# Reading a Helical Surface and Its Tryptophan: Antibody Variants in Turn

Let's start with the surface itself. The target is a bacterial DUF433 domain-containing protein, and the antibody covers the later part of its chain. One helix offers Leu83, Ala87, Arg90 and Ala91. A loop from Val93 to Arg96 puts Trp95 in the middle of the site, flanked by the charged Glu94 and Arg96. A last helix brings Leu99, Ala100, Asp103, Glu104 and Ile106. So we have greasy patches, a large aromatic ring and charges of both signs.

Everything here, structures and outcomes alike, is computed: each verdict comes from a modelled complex, not from a measurement at the bench.

Target sequence: MSDHEPIHVTVPGSPDDPRAPRDVPEGVIVHYVPELHPDDVCVVDGIPMTSPSRTLIDLAEVMDAAELRECFANARELGLLDLEELAAARARVEWRPSLAMLDEVIAEFS

Starting antibody, heavy and light chains: VH: EVQLVESGGDLVKPGGSLKLSCAASGFTFSKYYMSWVRQTPDKRLEWVATIGLADVMRYYPDTVKGRFTISRDNAKNTLYLQMSSLKSEDTAMYYCTRLEYTRDDPKAALGYWGQGTSVTVSS VL: NIMMTQSPSSLAVSAGEKVTMNCKSSQSVLNSDTGKNNLAWYQQKPGQSPKLLIYWASTRDSGVPDRFTGSGSGTDFTLTISSVQTEDLAVYYCHQNLRTPDSTFGGGTKLEIK

The two are predicted to dock like this:
């Protein structure tokens, strides 16, 4: 576990919010955003976290294109890549600069 | 020189169908989001549809959702708008537009517009 | 949806005069990631297609004369023409495009030259 790539999750709010996650497992990196649409959130083992589609969108903020392609390929292998859901989640996000790169990767996997 | 040339506008009856085309040149078509914007007789502008770099990235306002389909053929550098169940309120000049949004240029504004093609829905 | 309201609906001025027109959005159009307002201004001359003048509320598009100035932030925006020319006869539209499925235009301001 400690030698593997970290798992990235996004949660609404800020780290100072009383509702912020407190028991973050080792190997997990938490990203905070002001608000999340209800369709961008799921609960896994009692922990609210982003959907697979929203996670890929947020990873575009911190990865280059090669890293993001690898994440898309891994998501596809795990049965978590739903391009239709990803396109819907994409539309709920503001026109961030990172989305231009994300859109190119979506087109490659389409 | 970026050029966008719309065609296919016509007079149709309510309930009818029509397919608009936009021929694009002077840029790498497949790298850009493309949109349709219409101008109604009272001169108001209304966004109608946007398509991203892949077909799964198709977006519409509620006013046309389910009746209009945006599509693209990157091999032909052509944008399309298939319109069905047309209503009198769909009467407008339809413009093909390019969204200025790439890695290098994230304006998110409509930088190029065609000359438009006129659609009239009249009983 | 973010509603866009422009005022006045029309105005007439003499060549050389200063013109100010306003655009108000029902919600902020500030992009939280870029710090830019996703607000644009378009000029449509009689018989022509709209043309991009200003993006990011205040940045002139290439080839747009210095007499056109965009300003404002959040919900309140202004287009100013410092010394109106006869060729500025047009309808001016503001436009927000913060998110794809919510792209809306103001109703326009018609500028006439006396």
């Amino acid at each position: 576990m400690s030698d593997h790539e970290p798992i990235h999750v996004t949660v609404p709010g800020s780290p100072d919010d009383p509702r912020a996650p407190r028991d973050v497992p080792e190997g997990v990196i938490v990203h905070y955003v002001p608000e999340l649409h209800p369709d961008d959130v799921c609960v896994v083992d009692g922990i609210p976290m982003t959907s697979p589609s929203r996670t890929l969108i947020d990873l575009a903020e911190v990865m280059d294109a090669a890293e993001l392609r690898e994440c898309f390929a891994n998501a596809r292998e795990l049965g978590l890549l739903d391009l239709e859901e990803l396109a819907a989640a994409r539309a709920r996000v503001e026109w961030r600069p990172s989305l231009a790169m994300l859109d190119e990767v979506i087109a490659e996997f389409s | 020189e970026v050029q966008l040339v719309e065609s296919g506008g016509d007079l149709v009856k309510p309930g009818g169908s029509l397919k608009l085309s936009c021929a694009a040149s002077g840029f790498t078509f497949s790298k850009y989001y493309m949109s349709w914007v219409r101008q109604t007789p009272d001169k108001r502008l209304e966004w109608v549809a946007t398509i991203g770099l892949a077909d799964v990235m198709r977006y519409y306002p509620d006013t046309v959702k389910g009746r209009f389909t945006i599509s693209r053929d990157n091999a032909k550098n052509t944008l399309y708008l298939q319109m069905s169940s047309l209503k009198s309120e769909d009467t407008a000049m339809y413009y093909c537009t390019r969204l200025e949004y790439t890695r290098d240029d994230p304006k998110a504004a409509l930088g190029y517009w065609g000359q438009g093609t006129s659609v009239t829905v009249s009983s | 949806n973010i509603m866009m309201t422009q005022s006045p609906s029309s105005l007439a001025v003499s060549a050389g005069e200063k013109v100010t027109m306003n655009c108000k959005s029902s919600q902020s159009v500030l992009n939280s990631d870029t710090g830019k307002n996703n607000l644009a201004w378009y000029q449509q001359k009689p018989g022509q297609s709209p043309k991009l003048l200003i993006y990011w509320a205040s940045t002139r598009d290439s080839g747009v004369p210095d007499r056109f100035t965009g300003s404002g932030s959040g919900t309140d925006f202004t287009l100013t023409i410092s010394s109106v020319q006869t060729e500025d006869l047009a309808v001016y539209y503001c436009h927000q495009n913060l998110r794809t499925p919510d792209s809306t235009f103001g109703g326009g301001t018609k500028l006439e030259i006396k």

Residues are numbered sequentially along each chain. In the starting model, heavy-chain Tyr33, Leu99, Tyr101 and Ala108 gather around Trp95, while the light chain lines the loop from Glu94 to Pro97. Each variant is compared with the incumbent, the best design so far. Try to guess each result before I give it.

## Light-chain Leu98Ala

Leu98 sits in CDR-L3. Its side chain rests against target Glu94, and its backbone hydrogen-bonds with the backbone of Trp95. The substitution trims that side chain to a stub.

Binding to the target under Leu98Ala is predicted to be impaired, and the incumbent stays. Ala98 makes only marginal contact with Glu94 and Trp95. The likely reason is size: alanine is too small to fill the space leucine occupied.

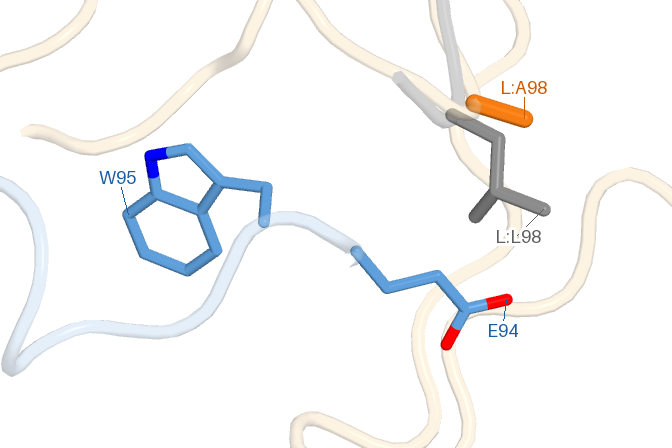
Close-up of light-chain Leu98Ala with target Glu94 and Trp95; the old side chain is gray, the new one orange and the target's residues blue. Throughout, dashed lines are the polar contacts of just the one model drawn; some don't hold up in repeat predictions, and the text doesn't count them.

## Light-chain Leu30Asp

Leu30, in CDR-L1, lies at the edge, with little more than a glancing contact to target Glu94. The substitution swaps a greasy side chain for an acidic one.

Leu30Asp, standing against the incumbent: a predicted match, so the incumbent is unchanged. Asp30 is just as peripheral as leucine was. That probably explains why even a new negative charge near Glu94 costs little.

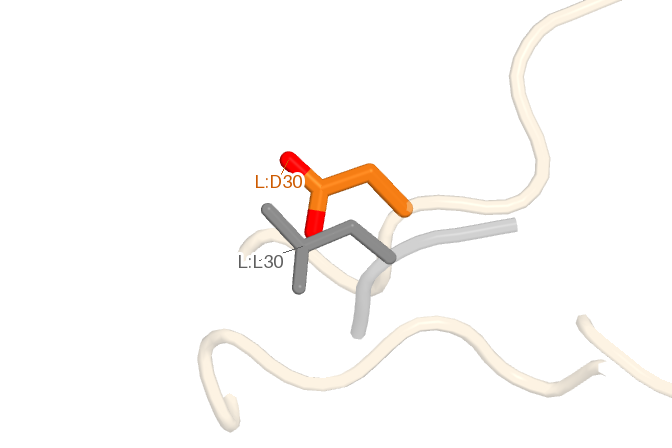
Close-up of light-chain Leu30Asp, where no target residue is close enough to be drawn.

## Light-chain Leu98Asn

Back to position 98, where leucine still leans on Glu94 and pairs with Trp95 through its backbone. This time the replacement is polar.

With Leu98Asn, the overall complex is predicted to be much more loosely bound, and leucine stays. Asn98 hydrogen-bonds to Glu94 and keeps the backbone pairing, yet the side-chain packing is gone. Across the interface, heavy-chain Arg103 also loses its packing against Ala100 and Glu104. A plausible reading is that one polar contact doesn't repay the lost nonpolar bulk.

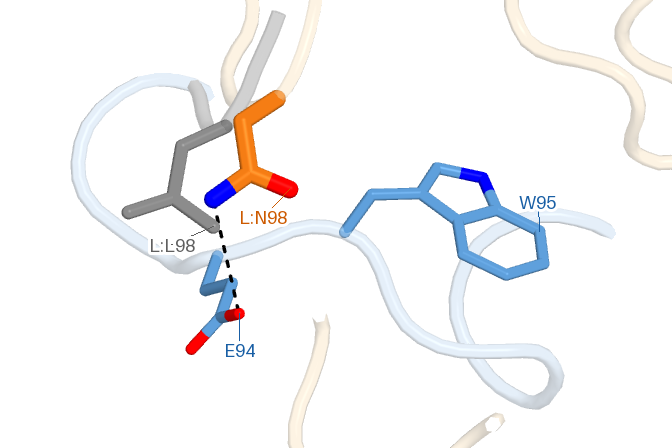
Close-up of light-chain Leu98Asn with target Glu94 and Trp95.

## Light-chain Asp33Glu

Asp33, in CDR-L1, forms a salt bridge with target Arg96, though it also sits near the like-charged Glu61 and Glu94. The substitution keeps the charge and lengthens the side chain.

Binding to the target under Asp33Glu is predicted to be preserved; the incumbent does not change. Glu33 still packs on Arg96, but the salt bridge is no longer seen. Keeping the negative charge beside an arginine may be enough here.

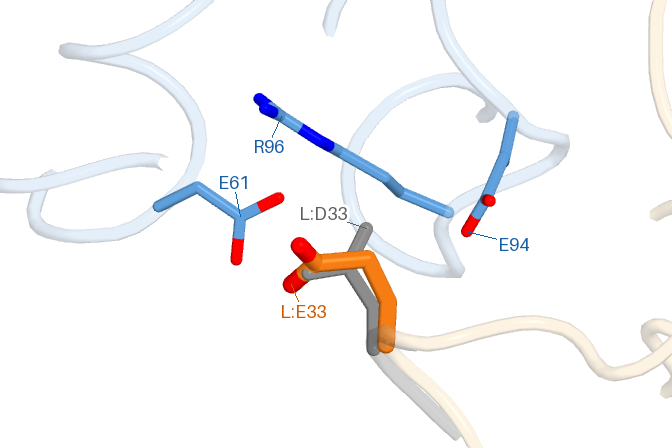
Close-up of light-chain Asp33Glu with target Glu61, Glu94 and Arg96.

## Heavy-chain Ala108Val

Ala108, in CDR-H3, touches the target at one place, Trp95. The substitution adds a little nonpolar bulk.

Ala108Val, standing against the incumbent: it is predicted to outperform it, and Val108 is carried forward. The valine packs on the same Trp95, even as light-chain Asn97 loses a backbone hydrogen bond to that residue. The modest extra bulk against the aromatic ring is the likely benefit.

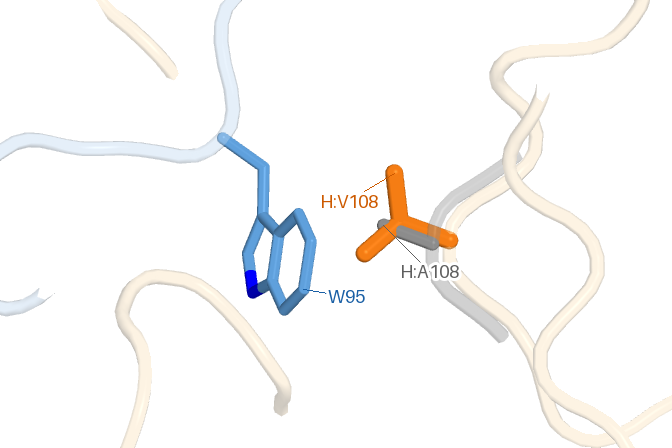
Close-up of heavy-chain Ala108Val with target Trp95.

## Heavy-chain Tyr101Arg

Tyr101, also in CDR-H3, is a busy residue. It packs on Trp95, Leu99 and Ala100, and its side chain hydrogen-bonds to the backbone of Arg96 and Ala100. The substitution replaces the aromatic ring with a positive charge.

With Tyr101Arg, the overall complex is predicted to be far more loosely bound, so tyrosine remains. Arg101 keeps only its packing on Trp95 and lies close to Arg90, another positive charge. Losing the ring's contacts and gaining that repulsion probably both hurt.

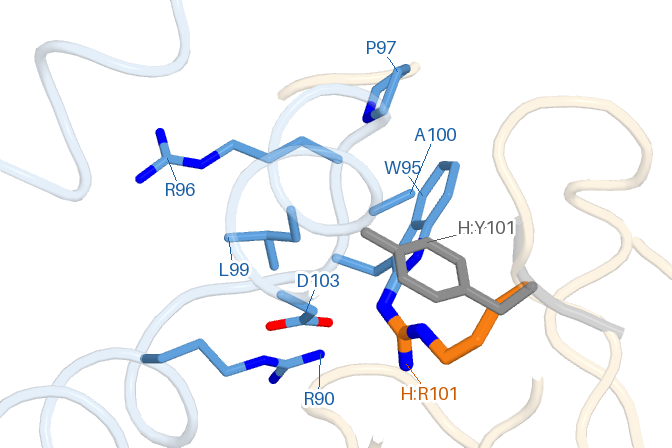
Close-up of heavy-chain Tyr101Arg with target Arg90, Trp95, Arg96, Pro97, Leu99, Ala100 and Asp103.

## Heavy-chain Arg103Pro

Arg103 packs on target Ala100, Met101 and Glu104 and forms a salt bridge with Glu104. It also sits near a like charge, Arg69. The substitution removes the charge and most of the reach.

Binding to the target under Arg103Pro is predicted to be preserved, and the incumbent stays with arginine. Pro103 touches only Ala100. Relief from Arg69 may offset the lost salt bridge, but the contacts don't settle the matter.

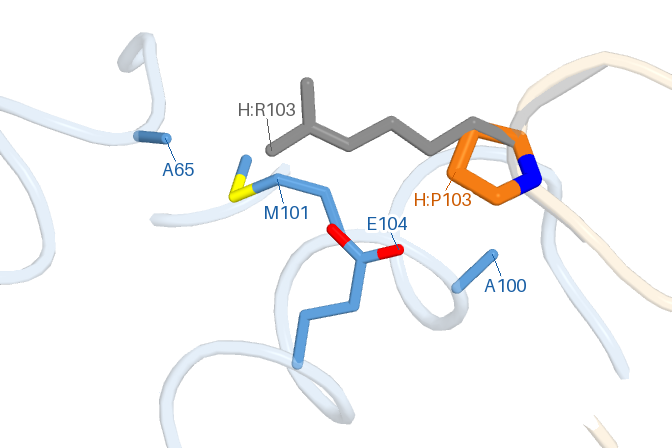
Close-up of heavy-chain Arg103Pro with target Ala65, Ala100, Met101 and Glu104.

## Heavy-chain Met57Tyr

Met57, in CDR-H2, packs on target Asp103 and Ile106. The substitution puts a bulkier aromatic residue there.

Met57Tyr, standing against the incumbent: it is predicted to underperform by a wide margin, and methionine stays. Tyr57 keeps both contacts and adds Arg90. Around it, though, heavy-chain Leu53 loses Asp103 and Val56 loses Ala87. The added bulk may be disturbing its neighbours, so a gain at one residue hides losses nearby.

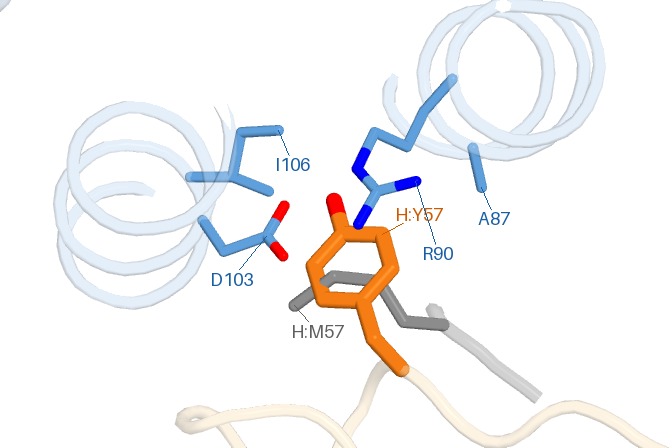
Close-up of heavy-chain Met57Tyr with target Ala87, Arg90, Asp103 and Ile106.

## Light-chain Thr100Trp

Thr100, in CDR-L3, packs on target Ala91 and Trp95. The substitution offers Trp95 a second large ring.

With Thr100Trp, the overall complex is predicted to be far more loosely bound; threonine keeps its place. Trp100 comes near Arg90, Ala91, Val93 and Trp95 but makes only faint contact with each. It is probably too large to settle in the space threonine fills.

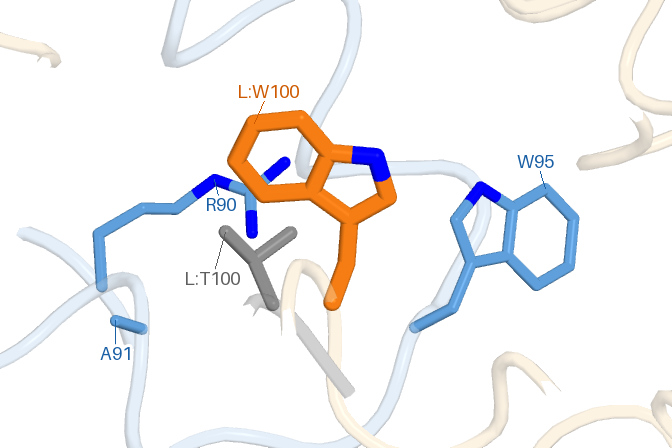
Close-up of light-chain Thr100Trp with target Arg90, Ala91 and Trp95.

## Light-chain Thr100Phe

Same position, same threonine contacts with Ala91 and Trp95, but a somewhat smaller ring.

Binding to the target under Thr100Phe is predicted to be impaired, and the incumbent stands. Phe100 does pack on Trp95, but the contact with Ala91 goes. Excess size again seems the likeliest problem.

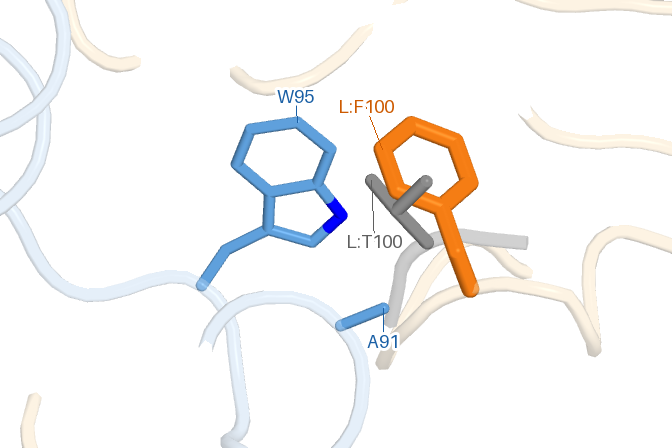
Close-up of light-chain Thr100Phe with target Ala91 and Trp95.

## Light-chain Leu98Tyr

We return to Leu98, with its packing on Glu94 and its backbone pairing with Trp95. Tyrosine brings both bulk and a polar group.

Leu98Tyr, standing against the incumbent: a predicted match, so leucine is retained. Tyr98 packs on Glu94, hydrogen-bonds to it and keeps the backbone pairing. Elsewhere, light-chain Asp33 loses its salt bridge with Arg96. Unlike alanine or asparagine, tyrosine keeps substantial packing here, which may be why it holds level.

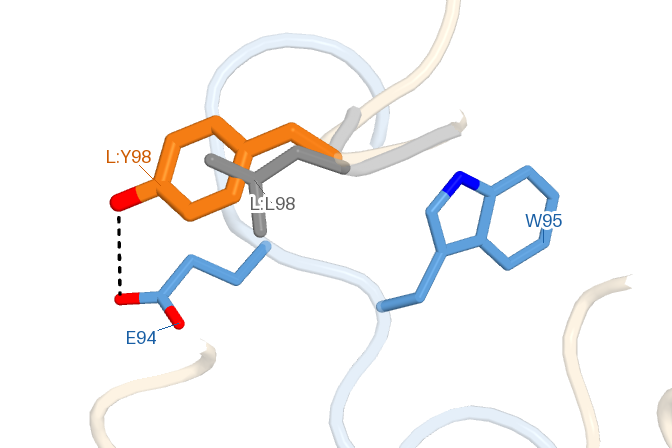
Close-up of light-chain Leu98Tyr with target Glu94 and Trp95.

## Heavy-chain Leu99Phe

Leu99, in CDR-H3, packs on target Trp95. The substitution sets a flat ring against that tryptophan.

With Leu99Phe, the overall complex is predicted to be more loosely bound, and leucine stays. Phe99 still packs on Trp95, while light-chain Thr100 loses Ala91. The contacts offer no clear explanation; the ring's different shape may simply suit this crowded spot less well.

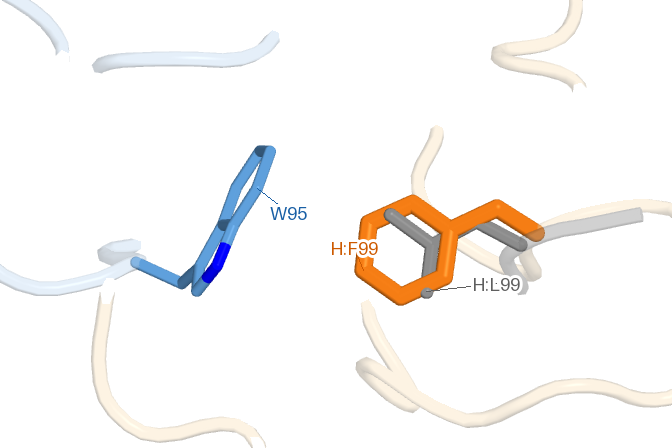
Close-up of heavy-chain Leu99Phe with target Trp95.

## Heavy-chain Tyr33Trp

Tyr33, in CDR-H1, packs on target Trp95 and Asp103 and hydrogen-bonds to Arg90 and Asp103. The substitution enlarges the aromatic surface.

Binding to the target under Tyr33Trp is predicted to be improved, and Trp33 joins Val108 in the incumbent. It packs on Arg90, Trp95 and Asp103 and keeps a hydrogen bond to Asp103, giving up the one to Arg90. The broader aromatic face probably more than pays for that loss.

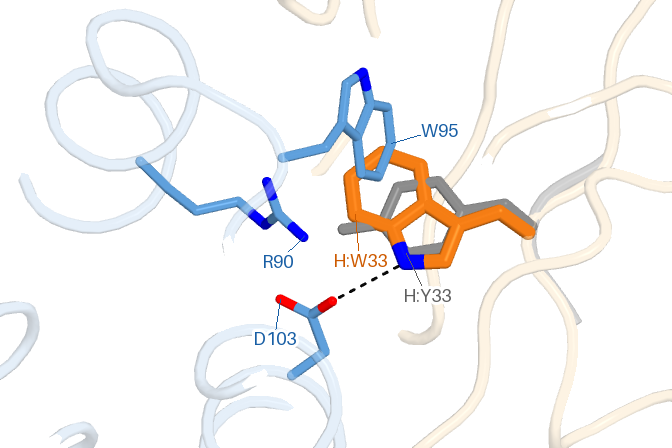
Close-up of heavy-chain Tyr33Trp with target Arg90, Trp95 and Asp103.

## Heavy-chain Val108Trp

Val108 now packs on Trp95. If some bulk helped here, what does much more do?

Val108Trp, standing against the incumbent: it is predicted to fall far behind, and valine stays. Trp108 packs on Trp95, Arg96 and Pro97, and heavy-chain Tyr101 even gains hydrogen bonds. The listed contacts don't explain the drop; overcrowding is a reasonable suspicion.

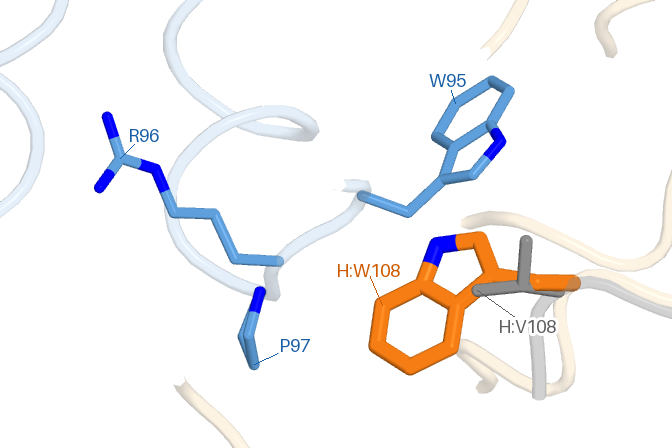
Close-up of heavy-chain Val108Trp with target Trp95, Arg96 and Pro97.

## Heavy-chain Leu99Phe, beside Trp33

Leu99 still packs on Trp95, but its surroundings now include Trp33. The same substitution gets a second hearing.

With Leu99Phe, the overall complex is again predicted to be more loosely bound, and the incumbent keeps leucine. Phe99 holds its packing on Trp95, while light-chain Pro101 loses Ala91. Once more, phenylalanine's shape may be a poorer fit, though the contacts alone don't prove it.

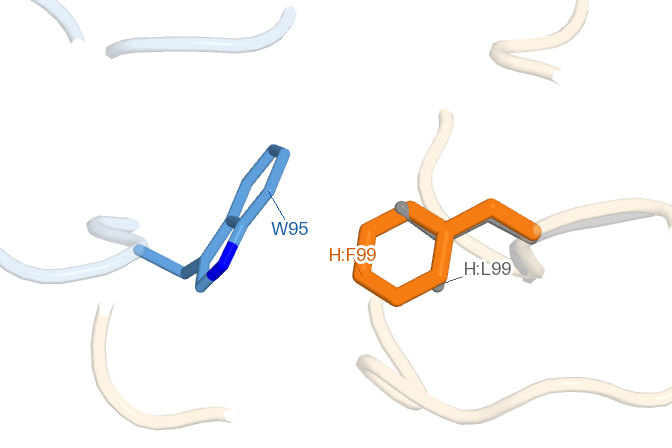
Close-up of heavy-chain Leu99Phe, tried alongside Trp33, with target Trp95.

## The design we end with

The overall best carries two heavy-chain substitutions, Ala108Val and Tyr33Trp, and is predicted to bind better than the start.

Final antibody, heavy and light chains: VH: EVQLVESGGDLVKPGGSLKLSCAASGFTFSKYWMSWVRQTPDKRLEWVATIGLADVMRYYPDTVKGRFTISRDNAKNTLYLQMSSLKSEDTAMYYCTRLEYTRDDPKVALGYWGQGTSVTVSS VL: NIMMTQSPSSLAVSAGEKVTMNCKSSQSVLNSDTGKNNLAWYQQKPGQSPKLLIYWASTRDSGVPDRFTGSGSGTDFTLTISSVQTEDLAVYYCHQNLRTPDSTFGGGTKLEIK

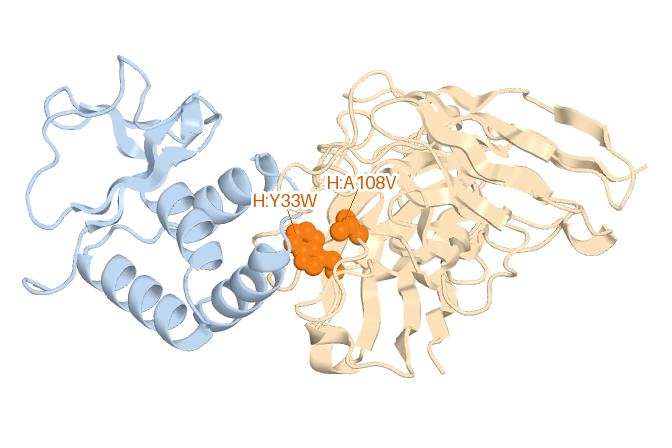
The whole final complex, with the target pale blue, the binder pale orange and the side chains that differ from the start shown as orange spheres.

## What this target wants from a binder

The predictions favor a close, well-sized nonpolar and aromatic cluster around target Trp95. At heavy-chain 33, a large aromatic that also reaches Arg90 and Asp103 does best. At 108, choose valine: alanine ranks lower, and tryptophan much lower. Keep leucine at 99 and tyrosine at 101, where arginine brings a positive charge towards Arg90.

Heavy-chain 57 favors methionine over tyrosine, against Asp103 and Ile106. In the light chain, keep threonine at 100, since both larger aromatics lose ground. Position 98 needs side-chain bulk against Glu94: leucine and tyrosine serve about equally, while alanine and asparagine do not.

Some positions are more forgiving. Light-chain 30 tolerates an acid at the edge, and 33 accepts either acidic residue near Arg96. The salt bridge from heavy-chain Arg103 to Glu104 looks dispensable in the one swap tried.

Above all, avoid counting contacts and stopping there. Tyr57 and Trp108 both touch more of the target, and both are predicted to be much worse. Fit matters as much as reach.